# Fitting a nanobody to N(4)-acetylcytidine amidohydrolase

The surface this nanobody covers on N(4)-acetylcytidine amidohydrolase, an enzyme from Gammaproteobacteria, is mostly loops and strands, with a helix at one edge. It mixes acidic side chains with exposed backbone and small nonpolar patches. All structures here are computed, so read every effect on binding as a prediction, not a measurement.

Target sequence: MASTAIVPTDITFFERLIPSILAGIKVITIRDEAESHYKPNTIVDLLSNEHGTYYGKLQIISVSPLNFNEINEFHAQQEGMNLPTLKALIKDIYPTTENLYLIEYKLIQ

Starting nanobody: QVQLQESGGGLVQAGGSLRLSCAASGSISSFKKITWYRQAPGKQREWVATMNRRGQIYYASSVEGRFTLSRDNAKNTVYLQMNSLKPEDTAVYYCNLKQGGYRYWGQGTQVTVSS

A model of the two together, with the target as the first chain:
């Protein structure tokens, strides 16, 4: 008997990050395993963490494993922030997690 | 402004069941995410189960089919029903609530599964 996988219908971000997503500057997000179940080529609602405000739709491009120690300048560019800021943000959100996931997406216009 | 209280941990033999509770008090939003994590001695904290902000539920592969996440909105409580417990499930279990851009943690509850 085949199981039915649930596909996420939304992805949420802090409100302050939404402008860079809408500008096409921030094209990845780095999450822990709890938020890693996105499927490539699916479309999700772009929502804010704070109030669930809808800002548009993203197409998920890829989901791949990424260790914290592998985060580099290319990821920082794709996040639209400098590398020290990105690593500090990740450690603030996930202080005890080394095994993360890189999620690439694009804005659907 | 939010407090979480975990309960329901204990000692159980392999094959047994426990139900963990995470009771939330304070200003609780309907737009929230609830995640259970666990941490075994000498290991990193690992994800167990999540109810996302739209109510979709996800499980780690190691517990899928054995654990069930549910909630009682009237009590602002989330339950983790753990069946067919294995010694490998031994850990401190932590409840995490995300709402309004903030994260809240409980103190954890110990689960010990003996062979």
């Amino acid at each position: 008997m085949a199981s039915t996988a649930i596909v996420p219908t939304d992805i949420t971000f802090f409100e302050r990050l939404i402008p860079s997503i809408l500008a096409g500057i921030k094209v990845i997000t780095i999450r822990d395993e709890a938020e890693s179940h996105y499927k490539p080529n699916t479309i999700v609602d772009l929502l804010s963490n704070e109030h669930g405000t809808y800002y548009g739709k993203l197409q998920i491009i890829s989901v791949s494993p990424l260790n914290f120690n592998e985060i580099n300048e290319f990821h920082a560019q794709q996040e639209g922030m400098n590398l020290p800021t990105l690593k500090a943000l990740i450690k603030d959100i996930y202080p005890t997690t080394e095994n993360l996931y890189l999620i690439e997406y694009k804005l659907i216009q | 402004q939010v407090q979480l209280q975990e309960s329901g941990g204990g000692l159980v033999q392999a094959g047994g069941s426990l139900r963990l509770s995470c009771a939330a008090s304070g200003s609780i939003s309907s737009f929230k995410k609830i995640t259970w994590y666990r941490q075994a001695p000498g290991k990193q904290r690992e994800w167990v189960a999540t109810m996302n902000r739209r109510g979709q539920i996800y499980y780690a592969s190691s517990v899928e089919g054995r654990f069930t996440l549910s909630r009682d909105n009237a009590k602002n409580t989330v339950y983790l029903q753990m069946n067919s417990l294995k010694p490998e499930d031994t850990a401190v279990y932590y409840c995490n609530l995300k709402q309004g851009g903030y994260r809240y943690w409980g103190q954890g509850t110990q689960v010990t599964v003996s062979s």

Residues are numbered sequentially along each chain, without an antibody numbering scheme.

In the starting model, the binder's CDR1 loop sets Phe31 against target His51 and Gly52 and pairs Lys33 with target Glu35. In CDR2, Arg53 hydrogen-bonds to target Asn49, while Arg54, Gln56 and Tyr58 line the target's N-terminal stretch, Ile6 to Asp10. Framework residues Tyr37 and Trp47 meet the target loop from Asp32 to His37, and Arg103 of CDR3 reaches target Ile93.

Each step makes one change to the parent, the best design so far, and is judged against it.

## Step 1: Tyr102Lys

Tyr102Lys, in CDR3, is predicted to boost binding. Neither tyrosine nor lysine holds a steady contact with the target, so direct interactions do not explain the gain. An added positive charge may suit the acidic surface from a distance. Lys102 is carried forward.

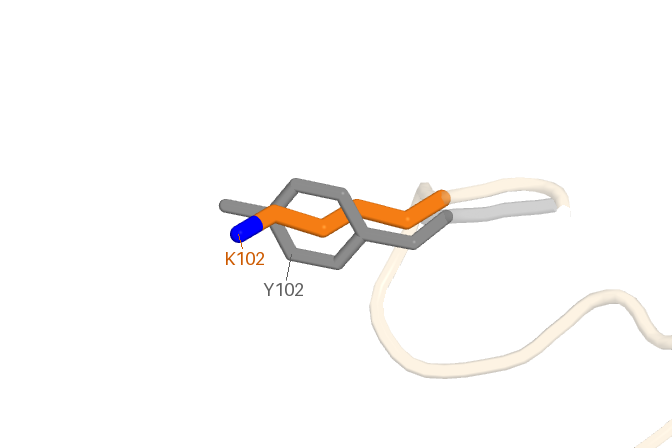
Tyr102Lys is shown with the old side chain in gray and the new in orange; target residues, blue in the close-ups, are too distant to appear here. The close-ups each come from a single predicted structure, whose polar contacts are dashed; some don't hold up in repeat predictions, and the text doesn't count them.

## Step 2: Tyr58Phe

With Tyr58Phe in CDR2, the design scores above its parent. Both rings rest against target Ile6 and Pro8. Only the hydroxyl is removed, which suggests that these nonpolar side chains are better served by a purely hydrophobic partner. Phe58 joins the parent.

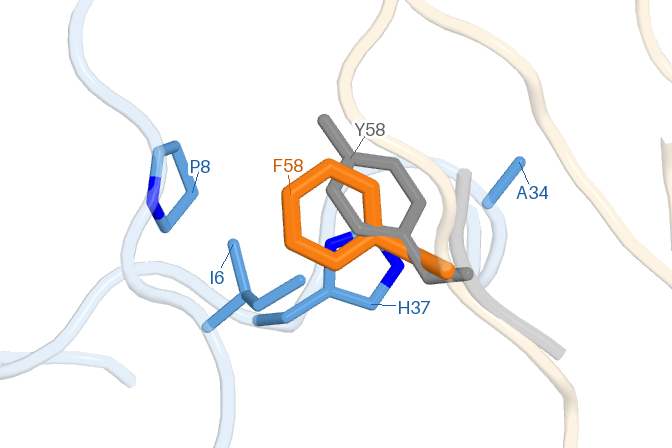
Tyr58Phe is shown with target Ile6, Pro8, Ala34 and His37.

## Step 3: Gly101Met

Gly101Met, in CDR3, gives a predicted loss. The glycine only grazes target Phe14, Asn49 and Glu50, whereas methionine settles against Phe14. Meanwhile, binder Phe31 loses its hold on target Leu47, His51 and Gly52. Making room for a side chain here may displace more useful contacts, and Gly101 stays.

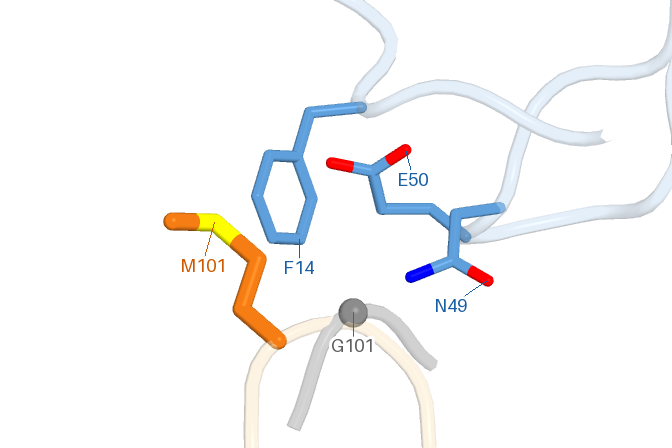
Gly101Met is shown with target Phe14, Asn49 and Glu50.

## Step 4: Gln99His

The CDR3 change Gln99His is predicted to diminish binding. Neither residue engages the target steadily. Binder Lys98 gains a hydrogen bond to target Asn49, but Phe31 again leaves Leu47, His51 and Gly52. The effect is probably indirect, perhaps through the shape of the loop. The parent keeps Gln99.

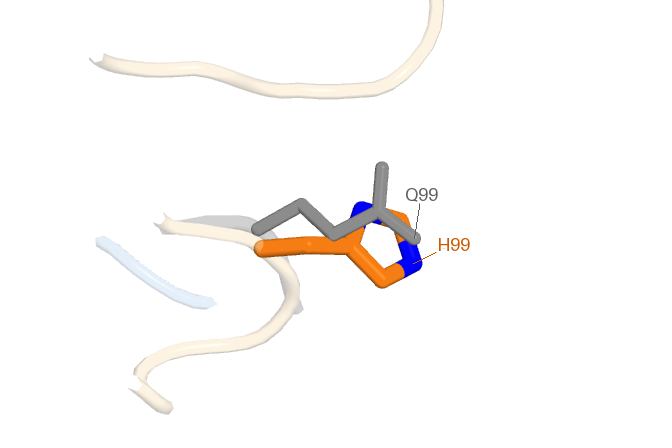
Gln99His is shown with no target residue close enough to draw.

## Step 5: Asn52Tyr

Asn52Tyr, in CDR2, scores far below the parent. The asparagine makes only glancing contact with target Asp10. The tyrosine variant cannot be placed on the target with confidence, so its contacts offer no explanation, although a large ring may simply not fit. Asn52 is retained.

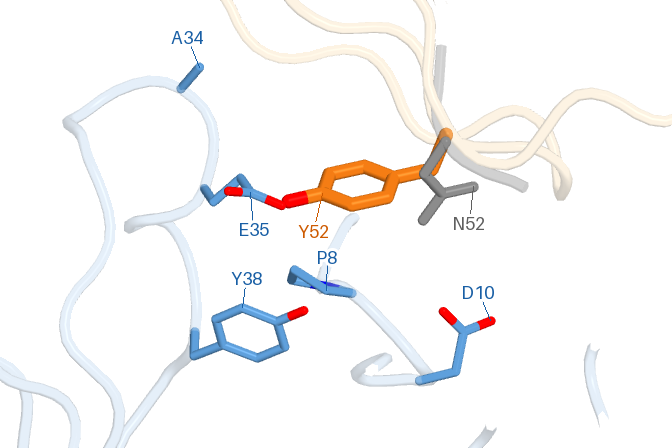
Asn52Tyr is shown with target Pro8, Asp10, Ala34, Glu35 and Tyr38.

## Step 6: Phe58Asn

A large predicted loss follows Phe58Asn. The ring lies against target Ile6 and Pro8; asparagine touches Ala5, Ile6 and His37 and hydrogen-bonds to the Ile6 backbone, but gives up Pro8. Binder Arg54 also loses its bond to the backbone of target Thr9. A new polar bond seems a poor exchange for a broad nonpolar face, and Phe58 remains.

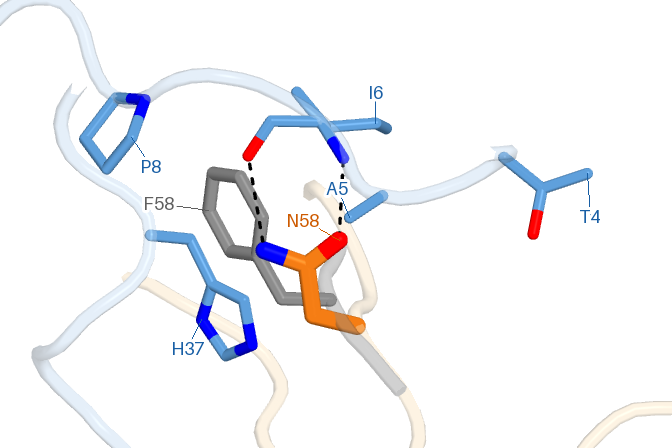
Phe58Asn is shown with target Ala5, Ile6, Pro8 and His37.

## Step 7: Arg53Tyr

Arg53Tyr, in CDR2, scores below the parent. Arginine's hydrogen bond to target Asn49 is replaced by ring contact with target Thr12. A rigid, bulky side chain may sit awkwardly beside that strand, though the contacts alone do not settle the cause. The change is dropped.

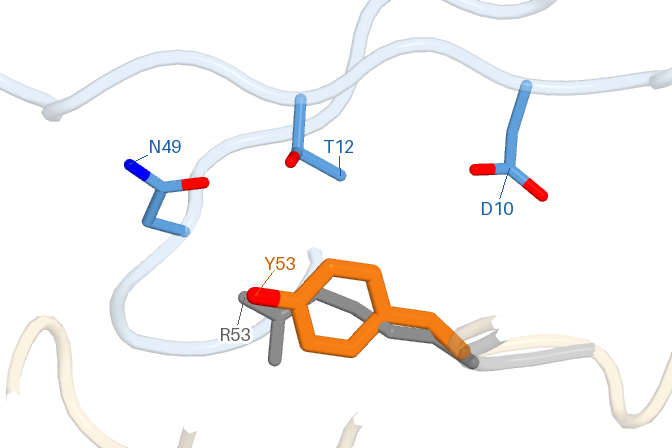
Arg53Tyr is shown with target Asp10, Thr12 and Asn49.

## Step 8: Arg54Lys

Changing CDR2 Arg54 to lysine is predicted to diminish binding. Lysine keeps the salt bridge to target Asp45 and the contact with Asp10, but loses the hydrogen bonds to the side chain and backbone of Thr9. Charge alone appears insufficient: arginine's flat guanidinium group can donate bonds across a wider span than lysine's amine. Arg54 stays.

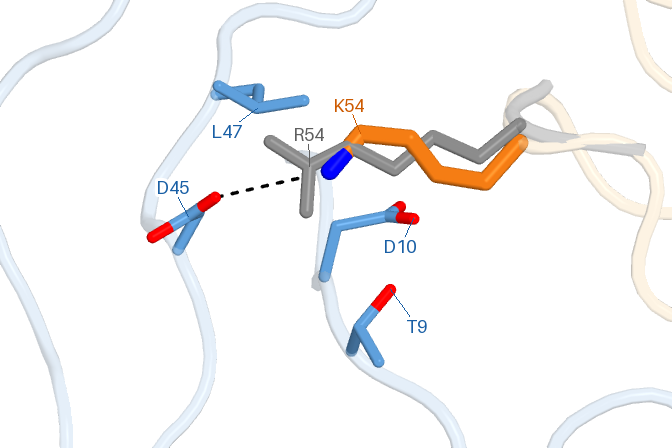
Arg54Lys is shown with target Thr9, Asp10, Asp45 and Leu47.

## Step 9: Arg53Ala

Arg53Ala brings a predicted gain. The hydrogen bond to target Asn49 disappears, and alanine makes no lasting contact of its own. However, binder Phe31 and Lys33 now both lean on target Thr12, with Lys33 also hydrogen-bonding to it. A small residue probably lets CDR1 approach the strand that tyrosine touches in step 7. Ala53 becomes part of the parent.

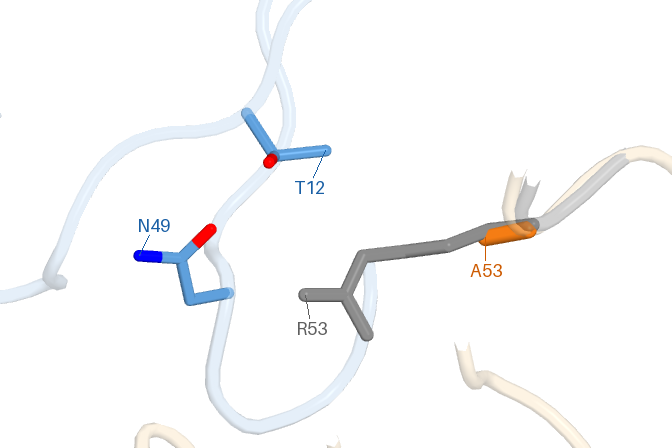
Arg53Ala is shown with target Thr12 and Asn49.

## Step 10: Lys33Ser

Lys33Ser, in CDR1, is predicted to diminish binding sharply. Lysine lies along target Thr12, hydrogen-bonds to it and forms a salt bridge with Glu35, despite the like charge of target Arg31 nearby. Serine keeps none of this, presumably being too short. Binder Lys98 and Arg103 pair with Glu35 instead, while Arg54 loses its bonds to target Thr9. Lys33 is kept.

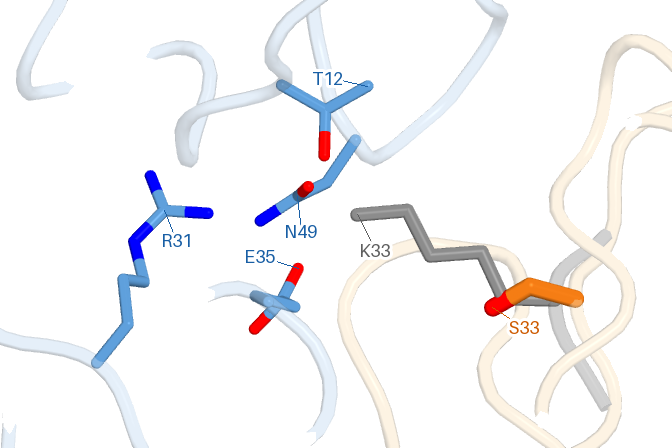
Lys33Ser is shown with target Thr12, Arg31, Glu35 and Asn49.

## Step 11: Gly101Asp

With Gly101Asp, the design scores far below its parent. Aspartate contacts target Phe14, which glycine only brushes, and brings a negative charge toward an already acidic surface. Binder Arg54 loses its hydrogen bonds to target Thr9 and its salt bridge to Asp10. Since neutral methionine also loses ground, charge is unlikely to be the whole cause. Glycine stays.

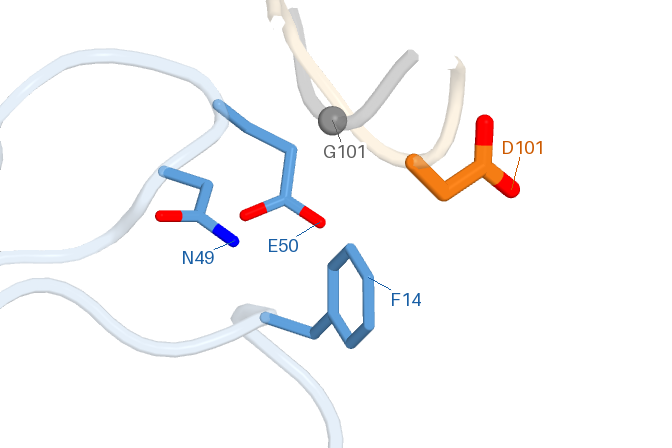
Gly101Asp is shown with target Phe14, Asn49 and Glu50.

## Step 12: Gly101Leu

Gly101Leu produces a large predicted loss. Leucine is a natural partner for the ring of target Phe14 and does meet it, yet binder Arg54 loses the same bonds as in step 11. Flexible, charged and branched side chains all reach Phe14 at a cost elsewhere, suggesting that glycine's small size or backbone freedom is what counts. The parent is unchanged.

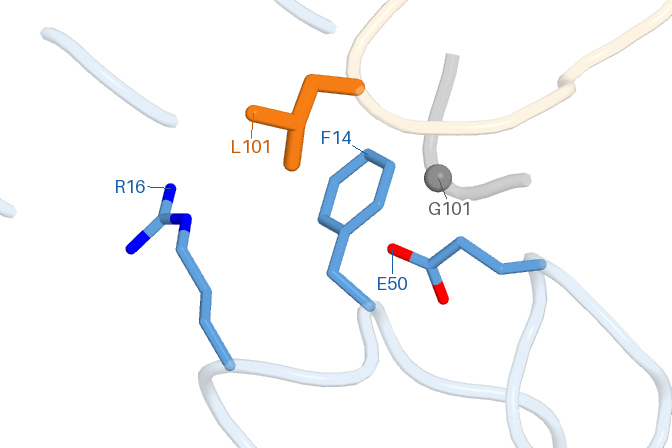
Gly101Leu is shown with target Phe14, Arg16 and Glu50, with the old binder laid onto the new pose.

## Step 13: Lys33His

Lys33His scores far below the parent. Histidine only skims target Thr12 and Glu35, without lysine's hydrogen bond or salt bridge, and binder Phe31 slips off target Thr12, Leu47 and His51. Shorter and mostly uncharged at neutral pH, histidine probably cannot link the same partners. Lys33 remains.

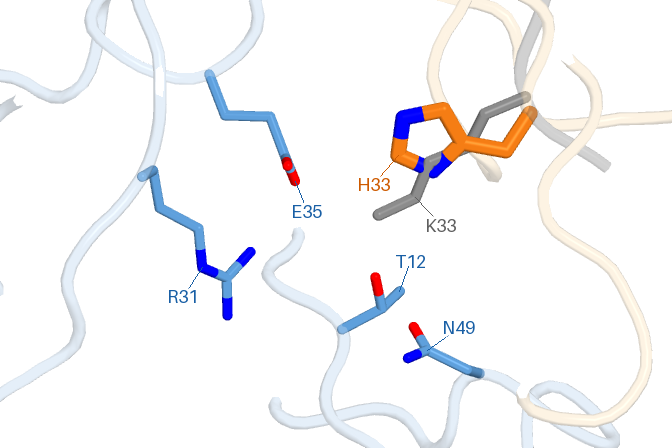
Lys33His is shown with target Thr12, Arg31, Glu35 and Asn49.

## Step 14: Phe58Ser

For Phe58Ser, the predicted loss is large. In this parent the ring covers target Ile6, Pro8 and His37, whereas serine scarcely reaches Ile6 and His37. Binder Lys33 also lets go of target Thr12. Together with the asparagine result, this suggests that the patch needs a sizeable nonpolar partner. Phe58 is retained.

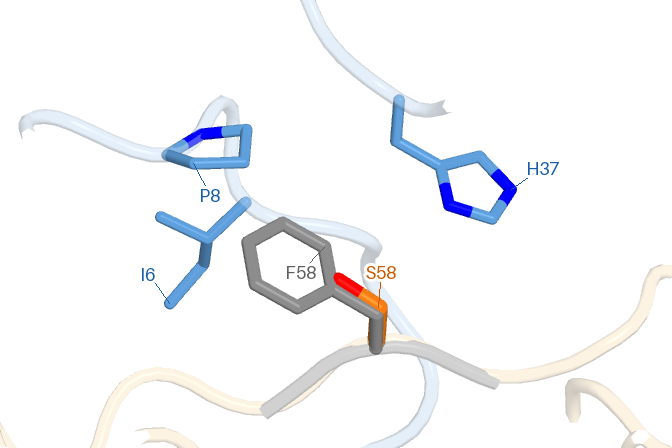
Phe58Ser is shown with target Ile6, Pro8 and His37.

## Step 15: Gly100Arg

Gly100Arg, in CDR3, leaves predicted binding about level. Both residues make only fleeting contact with target Asn49 and Glu50, and arginine forms no salt bridge with the glutamate. This position seems to have room for a long side chain but little use for this one. The parent keeps Gly100.

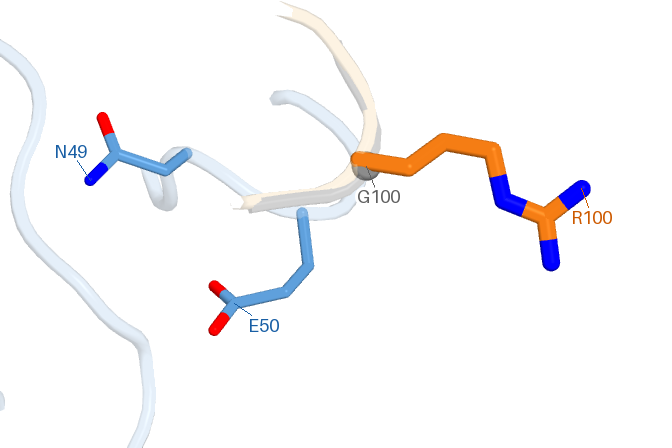
Gly100Arg is shown with target Asn49 and Glu50.

## Step 16: Gln56Tyr

Gln56Tyr, in CDR2, is predicted to diminish binding greatly. Glutamine lies along target Ile6, Pro8 and Thr9, hydrogen-bonding to the backbone of Val7 and Thr9 and to the Thr9 side chain. Tyrosine touches Ile6 and Thr9 but makes none of those bonds, and binder Arg54 loses its salt bridge to target Asp10. Exposed backbone likely favors an amide, which both donates and accepts hydrogen bonds. Gln56 stays.

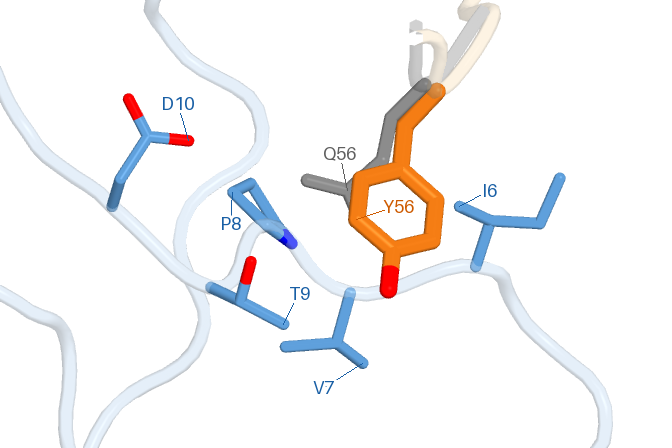
Gln56Tyr is shown with target Ile6, Val7, Pro8, Thr9 and Asp10.

## Step 17: Lys33Arg

The Lys33Arg variant scores far below its parent. Arginine preserves the hydrogen bond to target Thr12 and the salt bridge with Glu35, but no longer nestles against Thr12. Binder Arg103 also loses its salt bridge to target Asp92. These differences only partly explain so large a drop; lysine's slimmer shape may matter alongside its reach and charge. Lys33 is kept.

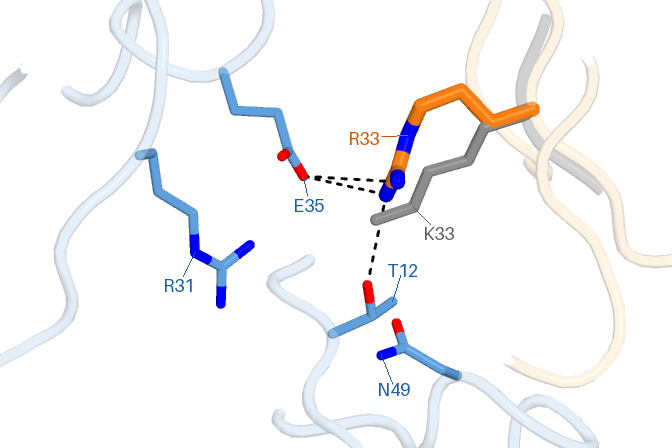
Lys33Arg is shown with target Thr12, Arg31, Glu35 and Asn49.

## Step 18: Phe31Trp

Phe31Trp, in CDR1, results in a large predicted loss. Phenylalanine sits among target Thr12, Leu47, His51 and Gly52, while tryptophan finds no stable contact. Binder Phe58 also parts from target His37, and Arg103 from Asp92. The fused ring is probably too large for this niche, and Phe31 remains.

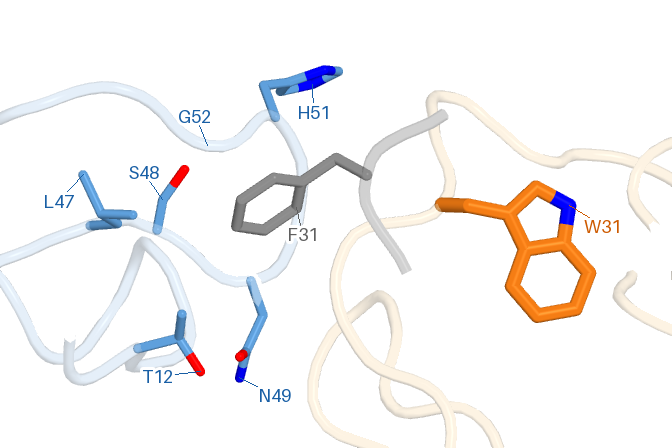
Phe31Trp is shown with target Thr12, Leu47, Asn49, His51 and Gly52.

## Step 19: Asn52Phe

Asn52Phe is predicted to diminish binding steeply. Where asparagine just brushes target Asp10, the ring presses against Pro8. Binder Lys33 loses target Thr12, and Gln56 loses Ile6. Since tyrosine also fares badly here, an aromatic ring probably crowds its neighbors out of position. Asn52 stays.

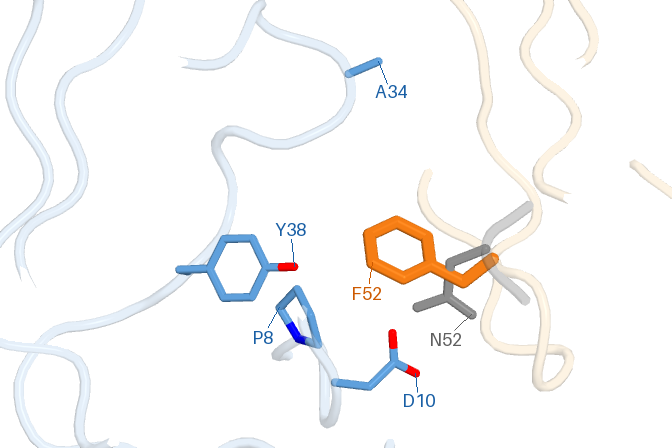
Asn52Phe is shown with target Pro8, Asp10, Ala34 and Tyr38.

## The resulting design

The best design overall is the one from step 9, carrying Arg53Ala, Tyr58Phe and Tyr102Lys. It scores far above the starting nanobody, and its interface is modeled with confidence.

Final sequence: QVQLQESGGGLVQAGGSLRLSCAASGSISSFKKITWYRQAPGKQREWVATMNARGQIFYASSVEGRFTLSRDNAKNTVYLQMNSLKPEDTAVYYCNLKQGGKRYWGQGTQVTVSS

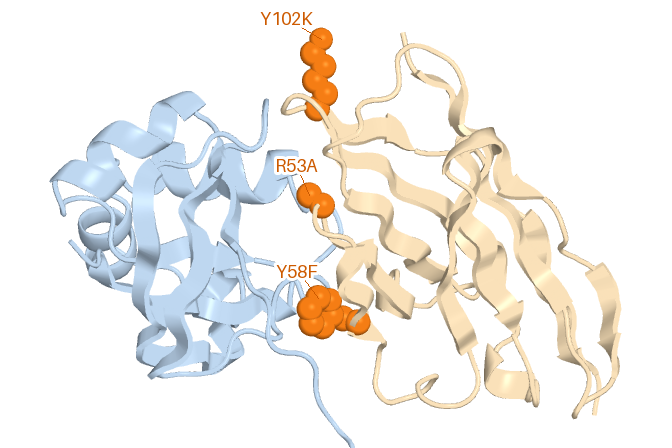
The final complex is shown with the target in pale blue, the binder in pale orange and the side chains that differ from the start as orange spheres.

## What this target wants from a binder

The predictions favor a closely matched CDR2 along the target's N-terminal stretch. Binder position 54 prefers arginine, which bonds to target Thr9 and pairs with Asp10 and Asp45. Position 56 suits a glutamine amide facing the backbone of Val7 and Thr9, and position 58 a nonpolar phenyl ring over Ile6, Pro8 and His37.

In CDR1, they favor phenylalanine at 31, among target Thr12, Leu47, His51 and Gly52, and lysine at 33, linking Thr12 with Glu35. Alanine at 53 appears to make room for both. In CDR3, glycine is preferred at 101, glutamine over histidine at 99, and lysine over tyrosine at 102. Binder Tyr37, Trp47 and Arg103 complete the modeled interface, meeting target Asp32, the Glu33 to His37 loop and the helical Asp92 and Ile93 respectively, but no step tests them.

The models argue against aromatic rings at binder positions 52, 53 and 56, small polar residues at 58, tryptophan at 31, added bulk at 101, and swapping lysine and arginine at 33 or 54. On this surface, a new contact is worth little in the predictions if it unseats those already in place.